# Designing a minibinder against TIM50

The target was mitochondrial import inner membrane translocase subunit TIM50 from Vitrella brassicaformis.

Target sequence: MEAGDRYSVSVRPGAEAILRWCTENGFETALYTAGVEGYAERVMRKLDPHRRYLPRRLYRDSCRRVVIGGGGPSEENASVFLKDLSRFRGCLKRVVLVDNSPLSFFINPDNGIPVADFLADHHNDAAKHSSYVDEFDSLRQLLLDLKPLADVRQELRERFNLMDNLVTKVVVGMSIASRL

Starting binder sequence: MKKIVQYVYLDNFDEDDLDLAKRIVKRLIAIYLSKRNLKAKYEIYYRRLRDEDGKLYYQFEIIYYIL

Computed backbone of the complex, before any changes:
């Protein structure tokens, strides 16, 4: 019976712990996902069922939607959904976006903290689990380093230079129509 | 010189978001040209349009002149 696979939701190891730590250490945390609300809330019911850590949640309908080529904006599967951090009171000096997708940093690359993908099909290999714990510790330390800064964007640019990664790694499916 | 026309549609934008919309389109152009190692001049034109529900979107027309 495959019923468990239909309802199986993989949660990144350490996600609840880092959210709890952030909340206890004076960070305001929010969810910003390109996922549709229904799916995201199923995941959130498992991760943060009482909205303790993520009281503000933005979904696909809060993303800027870009459609490249084709016949117009009606095609959902041709869309790229970009996260726009100006939604956070218009001041980005002390806002960070933690994300595993390079497209998430497209609009505000100097506010990004990249993290590795979680691959749910890996076995509970101790080395793989230790890697996720090490990444959690690294993220925590980075957030502590950023907390006293008046503007985090120069430090993040120096550490990650995500604009260069966008140029190198983002393949946007642009169709260029030749007019002969 | 080769001429190429590309359309980009931006949804979930309002009238005050034009500068953001232009920045997104210019960044897309830069990424595309850099990734393909192309040298080009380009022109950007846009229109504000409304869908069947009255919701605003932008249509950007990008005309490339490949050198």
């Amino acid at each position: 019976m495959e019923a468990g696979d239909r309802y199986s939701v993989s949660v990144r190891p350490g996600a609840e712990a880092i959210l709890r730590w952030c909340t206890e250490n004076g960070f305001e945390t929010a969810l910003y996902t390109a996922g549709v609300e229904g799916y995201a809330e199923r995941v959130m019911r498992k991760l943060d069922p009482h909205r303790r850590y993520l009281p503000r949640r933005l979904y696909r309908d809060s993303c800027r939607r870009v459609v490249i080529g084709g016949g117009g904006p009606s095609e959902e599967n041709a869309s790229v959904f970009l996260k726009d951090l100006s939604r956070f009171r218009g001041c980005l000096k002390r806002v960070v976006l933690v994300d595993n997708s390079p497209l998430s940093f497209f609009i505000n690359p100097d506010n990004g903290i990249p993290v590795a993908d979680f691959l749910a099909d890996h076995h509970n290999d101790a080395a793989k689990h230790s890697s996720y714990v090490d990444e959690f510790d690294s993220l925590r330390q980075l957030l502590l380093d950023l907390k006293p800064l008046a503007d985090v964007r120069q430090e993040l640019r120096e550490r990650f230079n995500l604009m260069d990664n966008l140029v190198t790694k983002v393949v946007v499916g642009m169709s260029i129509a030749s007019r002969l | 010189m080769k001429k190429i026309v590309q359309y980009v549609y931006l949804d979930n934008f309002d009238e005050d978001d034009l500068d953001l919309a232009k920045r997104i389109v210019k960044r897309l152009i830069a990424i595309y040209l850099s990734k393909r190692n192309l040298k080009a001049k380009y022109e950007i034109y846009y229109r504000r349009l409304r869908d069947e529900d009255g919701k605003l979107y932008y249509q950007f027309e990008i005309i490339y002149y490949i050198l």

All structures and binding effects described here were predicted by computation, and none was measured.

## The first helix and the paired strands

Round 1 applied L10E, L28A and Y32D to the starting binder and was predicted to be strongly deleterious. In the binder's first helix, Leu28 had rested against target Phe106 and Tyr32 against target Met174, while Leu10 in its first strand only grazed the target. The variant had no reliable pose, perhaps because it lost hydrophobic surface while gaining two acidic groups.

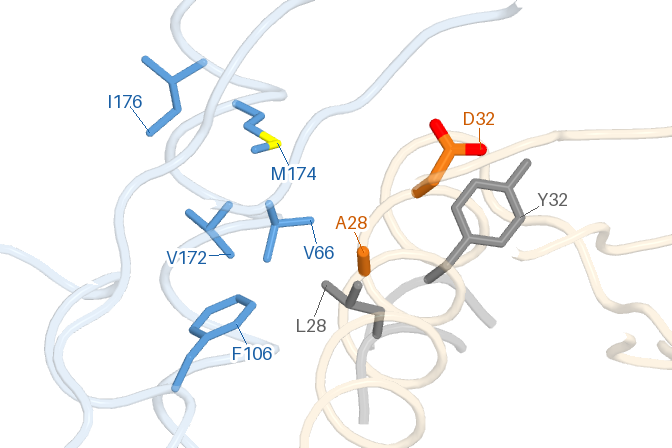
L28A and Y32D are shown near target Phe106, Met174 and Ile176, with old side chains gray, new ones orange and target residues blue. Throughout, dashed lines are the polar contacts of just the one model drawn; some don't hold up in repeat predictions, and the text doesn't count them.

F13N, R27Y and S34A, in round 2, were also predicted to be strongly deleterious. Binder Arg27 had hydrogen-bonded to the backbone of target Phe106 and Ile107; tyrosine packed against Phe106 and a target helix but made neither bond. Binder Asn13 hardly reached target Arg64, the pose shifted, and a backbone bond between the strands disappeared. New packing, including binder Ala34 on target Val171, evidently did not compensate.

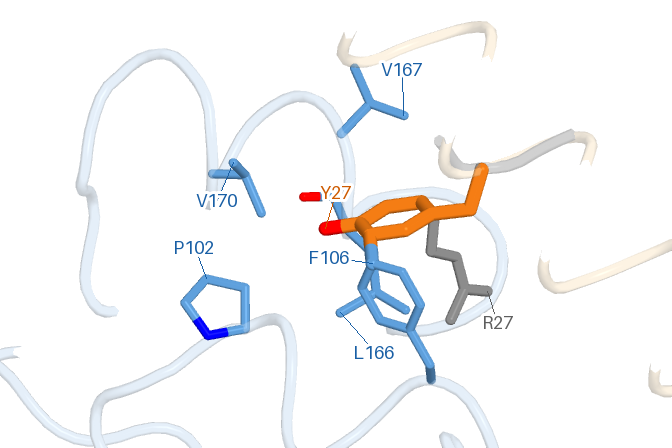
R27Y is shown with target Phe106, Leu166, Val167 and Val170, the old binder overlaid on the new pose.

Round 3 combined Y9K, D11F and I31F, with a beneficial predicted effect. Binder Phe31 kept isoleucine's contacts with target Phe106 and Val167 and added Leu166 and Val171. Binder Phe11 gave up a salt bridge to target Arg65 but packed against both Arg65 and Val67, while Lys9 lost tyrosine's contacts with target Gly72 and Pro73. Broader hydrophobic coverage plausibly outweighed the losses, and all three edits entered the running best.

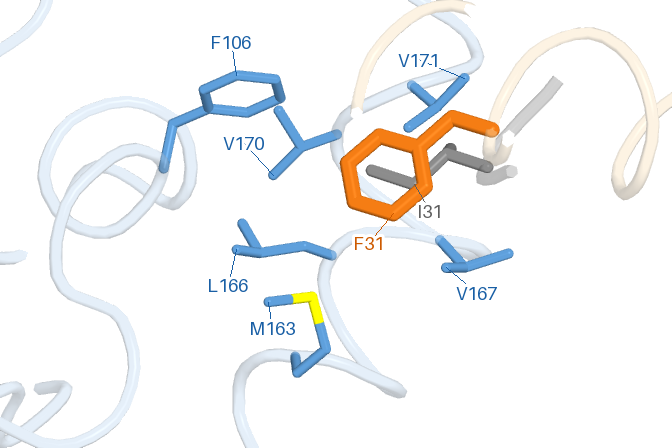
I31F is shown among target Phe106, Met163, Leu166, Val167, Val170 and Val171.

In round 4, L28K and R36I were predicted to be highly deleterious. Binder Leu28 had touched target Ile68, Phe106 and Met174; lysine retained only Ile68, and the binder adopted a different pose. Binder Ile36 made no lasting contact. Placing a charge among nonpolar side chains was a likely cost.

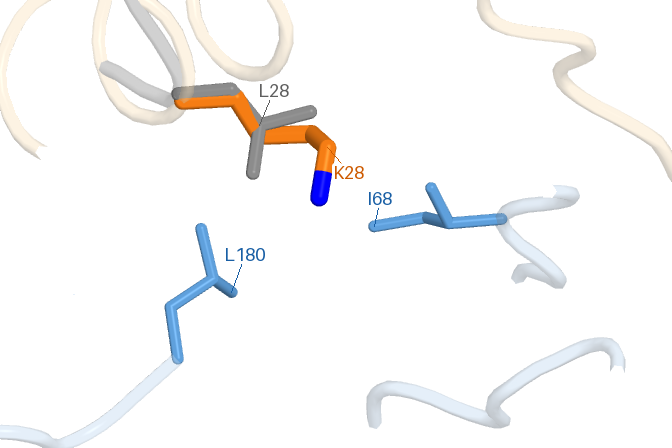
L28K is shown with target Ile68 and Leu180, the old binder overlaid on the new pose.

The prediction for round 5, with K9I, L10I and R27Q, was again strongly deleterious. Both strand positions kept their contacts, but binder Gln27 lost arginine's bonds to the backbone of target Phe106 and Ile107, and the pose shifted. Alongside round 2, this suggested that arginine's long reach and multiple hydrogen-bond donors suited those backbone carbonyls.

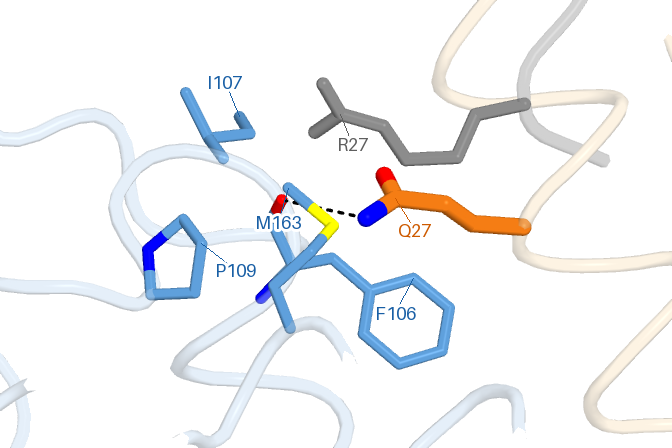
R27Q is shown beside target Phe106, Ile107, Pro109 and Met163.

## The strand edge and its surroundings

Round 6 brought V8I, F11L and S34I, together predicted to be neutral. Binder Leu11 kept the backbone bond and packing with target Arg65, though it lost Val67. Binder positions 8 and 34 remained marginal contacts. A smaller hydrophobic residue thus seemed tolerable at position 11, but the running best was unchanged.

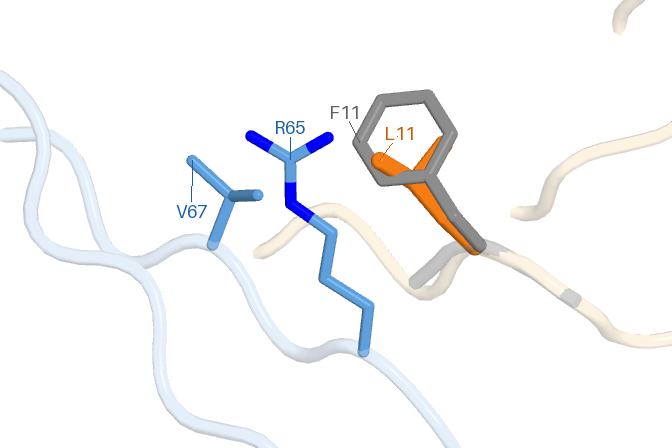
F11L is shown next to target Arg65 and Val67.

A strongly deleterious effect was predicted for F11N, R23I and K35E in round 7. Binder Asn11 kept its backbone bond but packed on neither target Arg65 nor Val67, and binder Glu35 lost lysine's contact with target Val172. Binder Ile23 had no stable partner. The pose shifted, and binder Asn12 and Arg27 lost hydrogen bonds, so the damage extended beyond the edited sites.

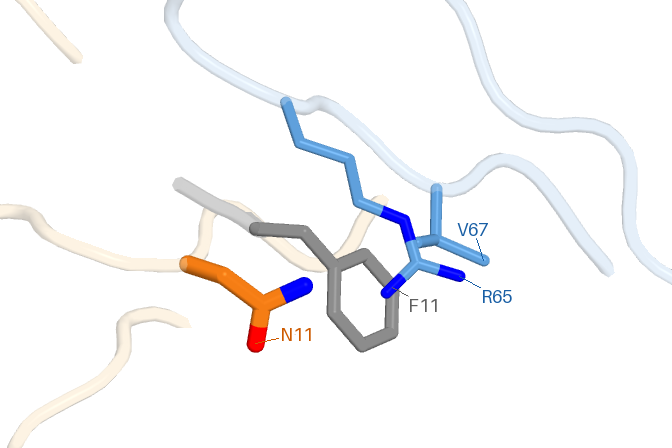
F11N is shown with target Arg65 and Val67.

Round 8 tried K9W, L20E and R23I, which were predicted to be deleterious. Binder Trp9 spread over target Val67, Gly69, Gly72 and Pro73, while binder positions 20 and 23 lost their faint contacts. The pose moved, and binder Asn12 lost its bond to target Asp61. More packing at one site did not guarantee a better interface.

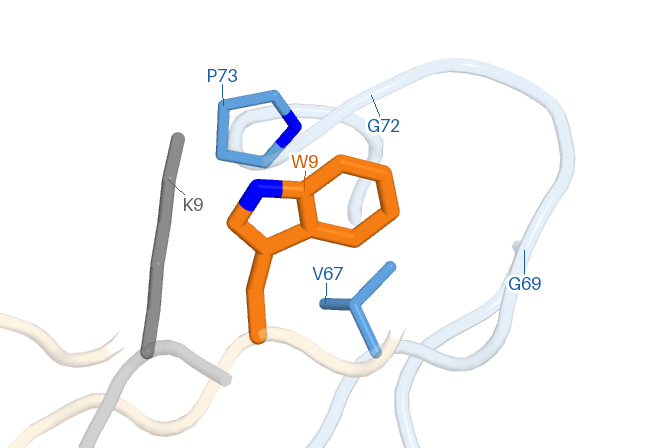
K9W is shown against target Val67, Gly69, Gly72 and Pro73.

## The target's C-terminal region and the adjoining surface

A30S and Y32A, in round 9, were predicted to be beneficial and joined the running best. Binder Tyr32 had only brushed target Val171, whereas alanine packed against target Ile176. Binder Arg36 also gained packing on target Ala177 and Leu180 and a bond to the Ala177 backbone. Removing the bulky ring may have let this target loop approach the helix; binder Ser30 made no steady contact.

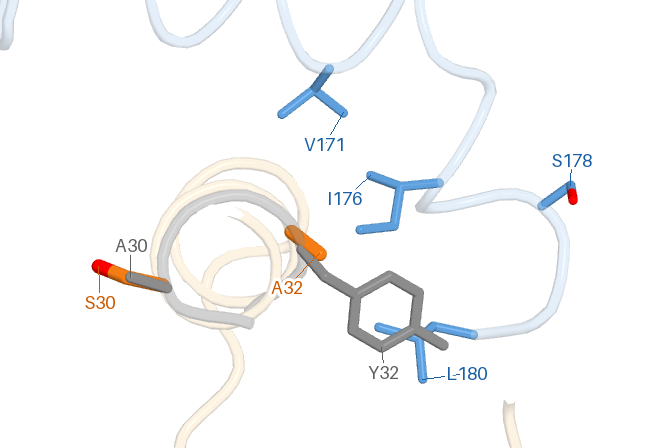
Y32A and A30S are shown with target Val171, Ile176, Ser178 and Leu180.

Round 10 introduced K9E, D17E and F31D, and the predicted effect was deleterious. Binder Glu9 kept its backbone bond, and Glu17 preserved the salt bridge to target Arg64. Binder Asp31, however, exchanged packing on target Phe106, Met163, Val167 and Val170 for contact with Lys169. A short, charged side chain was probably a poor cover for that hydrophobic patch.

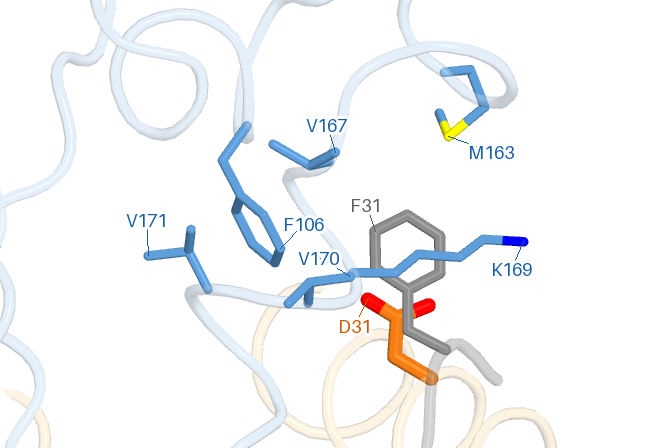
F31D is shown with target Phe106, Met163, Val167, Lys169, Val170 and Val171.

Q6L, F11I and N12D were predicted to be severely deleterious in round 11. Binder Ile11 retained phenylalanine's contacts, and position 6 switched from target Ile176 to Ile68. Binder Asp12 lost all of asparagine's bonds, to target Asp61, Cys63 and Arg64, and the pose shifted. Aspartate lacks the amide that donates hydrogen bonds to backbone carbonyls, a plausible explanation.

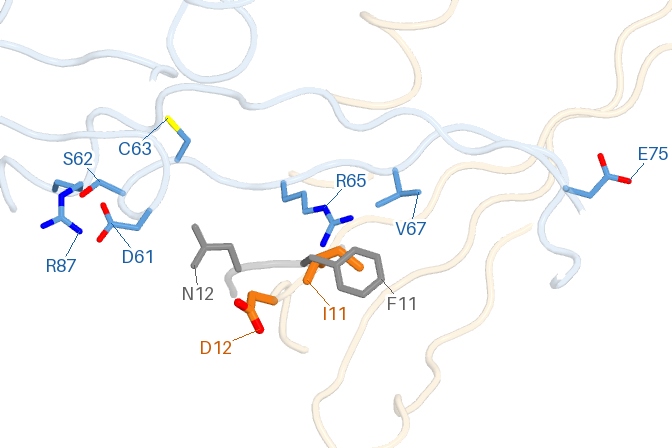
F11I and N12D are shown near target Asp61, Ser62, Cys63, Arg65 and Val67.

Round 12 paired V5Q with Q6K and was predicted to be deleterious. The backbone of binder Val5 had bonded to target Arg179, a link that vanished with glutamine. Binder Lys6 engaged Arg179 instead but left target Ile176, and binder Ile24 lost target Phe106. These rearrangements did not point to a single cause.

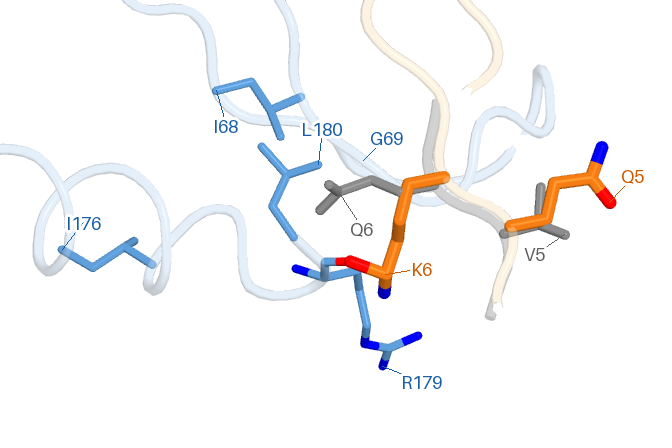
Q6K and V5Q are shown with target Ile68, Gly69, Ile176, Arg179 and Leu180.

For round 13, K9L, L10F and L28F gave a strongly deleterious prediction. The two strand positions kept their partners. Binder Phe28 touched target Ile68 and Ile176 in place of Phe106, and binder Phe31 lost Phe106 too. The larger ring may have disturbed the fit around that residue, suggesting that shape mattered as well as hydrophobicity.

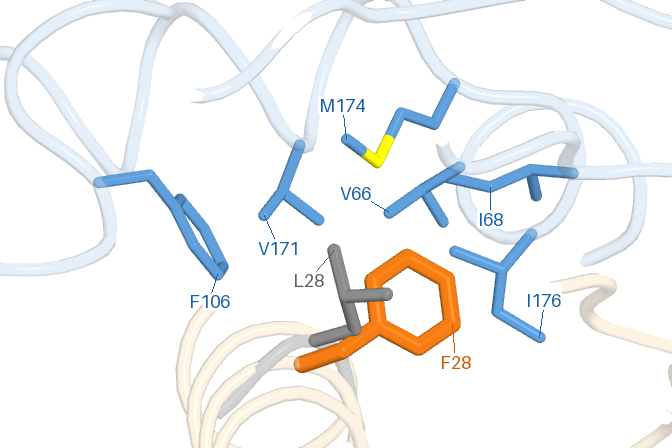
L28F is shown among target Val66, Ile68, Phe106, Val171, Met174 and Ile176.

## The end of the first helix and the flanking strands

Round 14, comprising E15D and S34R, was predicted to be neutral, and neither edit was kept. Binder Arg34 formed a salt bridge with target Asp164 and packed on Val167, which serine had scarcely reached. Binder position 15 stayed out of contact. An exposed salt bridge competes with water, which may have limited its value.

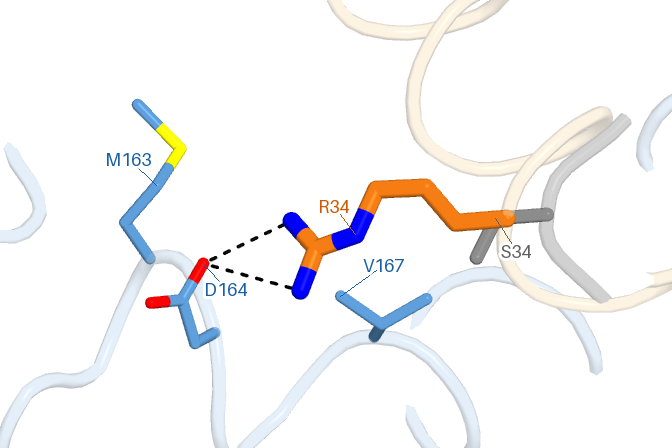
S34R is shown beside target Met163, Asp164 and Val167.

S34R returned in round 15 with R36K and D53N, a set predicted to be beneficial and carried into the running best. Binder Arg34 again reached target Asp164 and Val167. Binder Lys36 kept the packing on target Ala177 and Leu180 without arginine's hydrogen bond, and binder Lys9 gained a salt bridge to target Glu76. Binder Asn53 had no steady contact. Given round 14, S34R alone could not be credited.

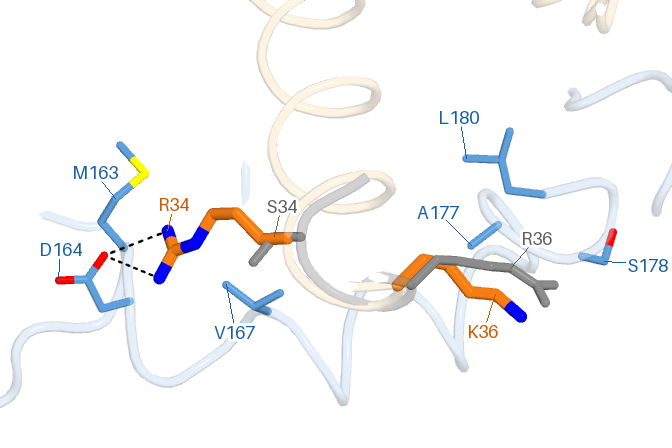
R36K and S34R are shown with target Asp164, Val167, Ala177 and Leu180.

In round 16, K35S, I62V and Y64I were predicted to be neutral and were not retained. Binder Ser35 lost packing on target Val171, Ile64 only skimmed target Leu180, and Val62 remained out of contact. New contacts from binder Gln6 and Ile29 to the target's terminal loop may have offset the losses.

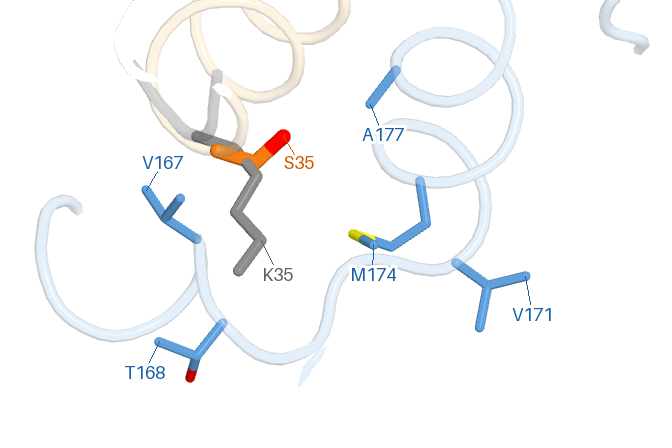
K35S is shown near target Val167, Thr168, Val171, Met174 and Ala177.

The combination of L28I, F31H and K36R in round 17 was predicted to be deleterious. Of phenylalanine's four target partners, binder His31 kept only Phe106. Binder Ile28 gained target Ile68 but lost Met174 and Ile176, while Arg36 packed as lysine had. A more polar ring and a differently branched neighbor probably covered the hydrophobic surface less well.

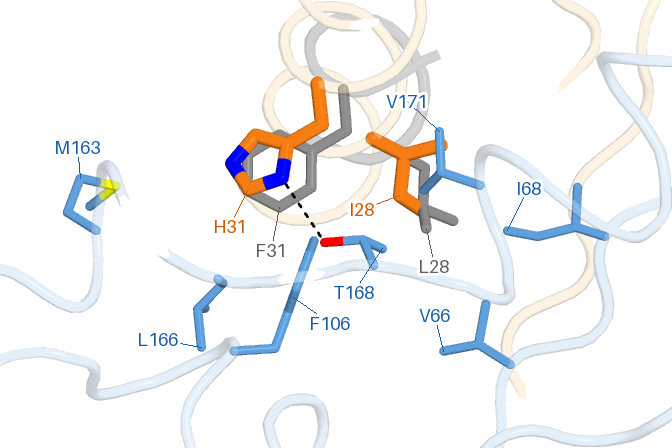
F31H and L28I are shown with target Val66, Ile68, Phe106, Met163, Leu166 and Val171.

Round 18 made Y7T and K35V, with a neutral predicted effect, leaving the running best in place. Binder Thr7 kept the backbone bond to target Gly69 but lost packing on Gly71 and Gly72. Binder Val35 touched target Val167 as well as Val171, and the salt bridge from binder Lys9 disappeared. The tyrosine ring appeared dispensable in this combination.

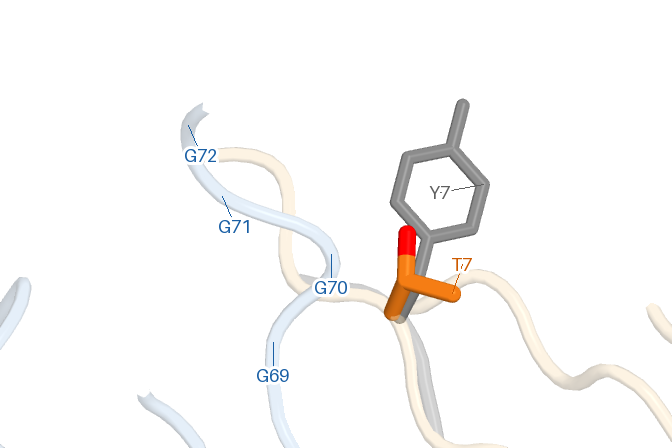
Y7T is shown alongside target Gly69, Gly70, Gly71 and Gly72.

## The whole interface

The best design came from round 15 and carried Y9K, D11F, A30S, I31F, Y32A, S34R, R36K and D53N. It was predicted to be a large improvement on the start, with a confidently modelled interface.

Final binder sequence: MKKIVQYVKLFNFDEDDLDLAKRIVKRLISFALRKKNLKAKYEIYYRRLRDENGKLYYQFEIIYYIL

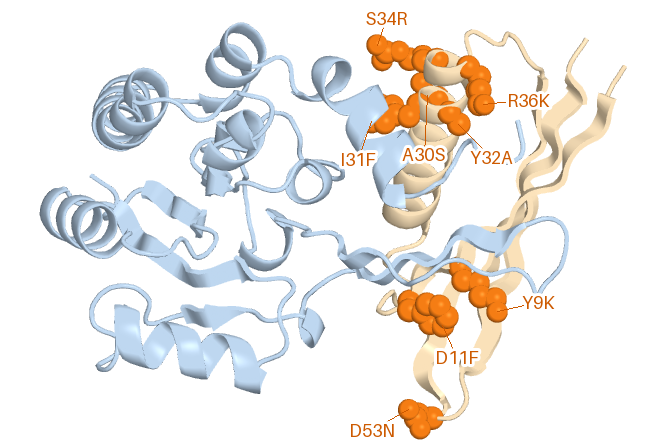
The final complex is shown with the target pale blue, the binder pale orange and side chains that differ from the start as orange spheres.

## What this target wants from a binder

Because edits came in groups, preferences at single positions remain inferences. The predictions favored a strand whose backbone at binder positions 7, 9 and 11 paired with target Gly69, Val67 and Arg65. They favored a hydrophobic side chain at binder position 11, followed by Asn12 to donate hydrogen bonds to the target backbone. Binder Phe13 and Asp17 met target Arg64 through packing and a salt bridge.

On the binder's helix, they favored Ile24, Leu28 and Phe31 around target Phe106, with Phe31 also covering Met163, Val167 and Val170, and Arg27 bonding to the backbone of target Phe106 and Ile107. A small residue at binder position 32 suited target Ile176 and Ala177. Binder Arg34 and Lys36 fitted the rim, while positions 7 and 35 seemed more permissive.

The predictions disfavored sets of edits that replaced binder Asn12, Arg27 or Leu28, put a polar or charged group at position 31, or put asparagine at position 11. Extra contacts were not enough when they came with the loss of these hydrogen bonds or the packing around target Phe106.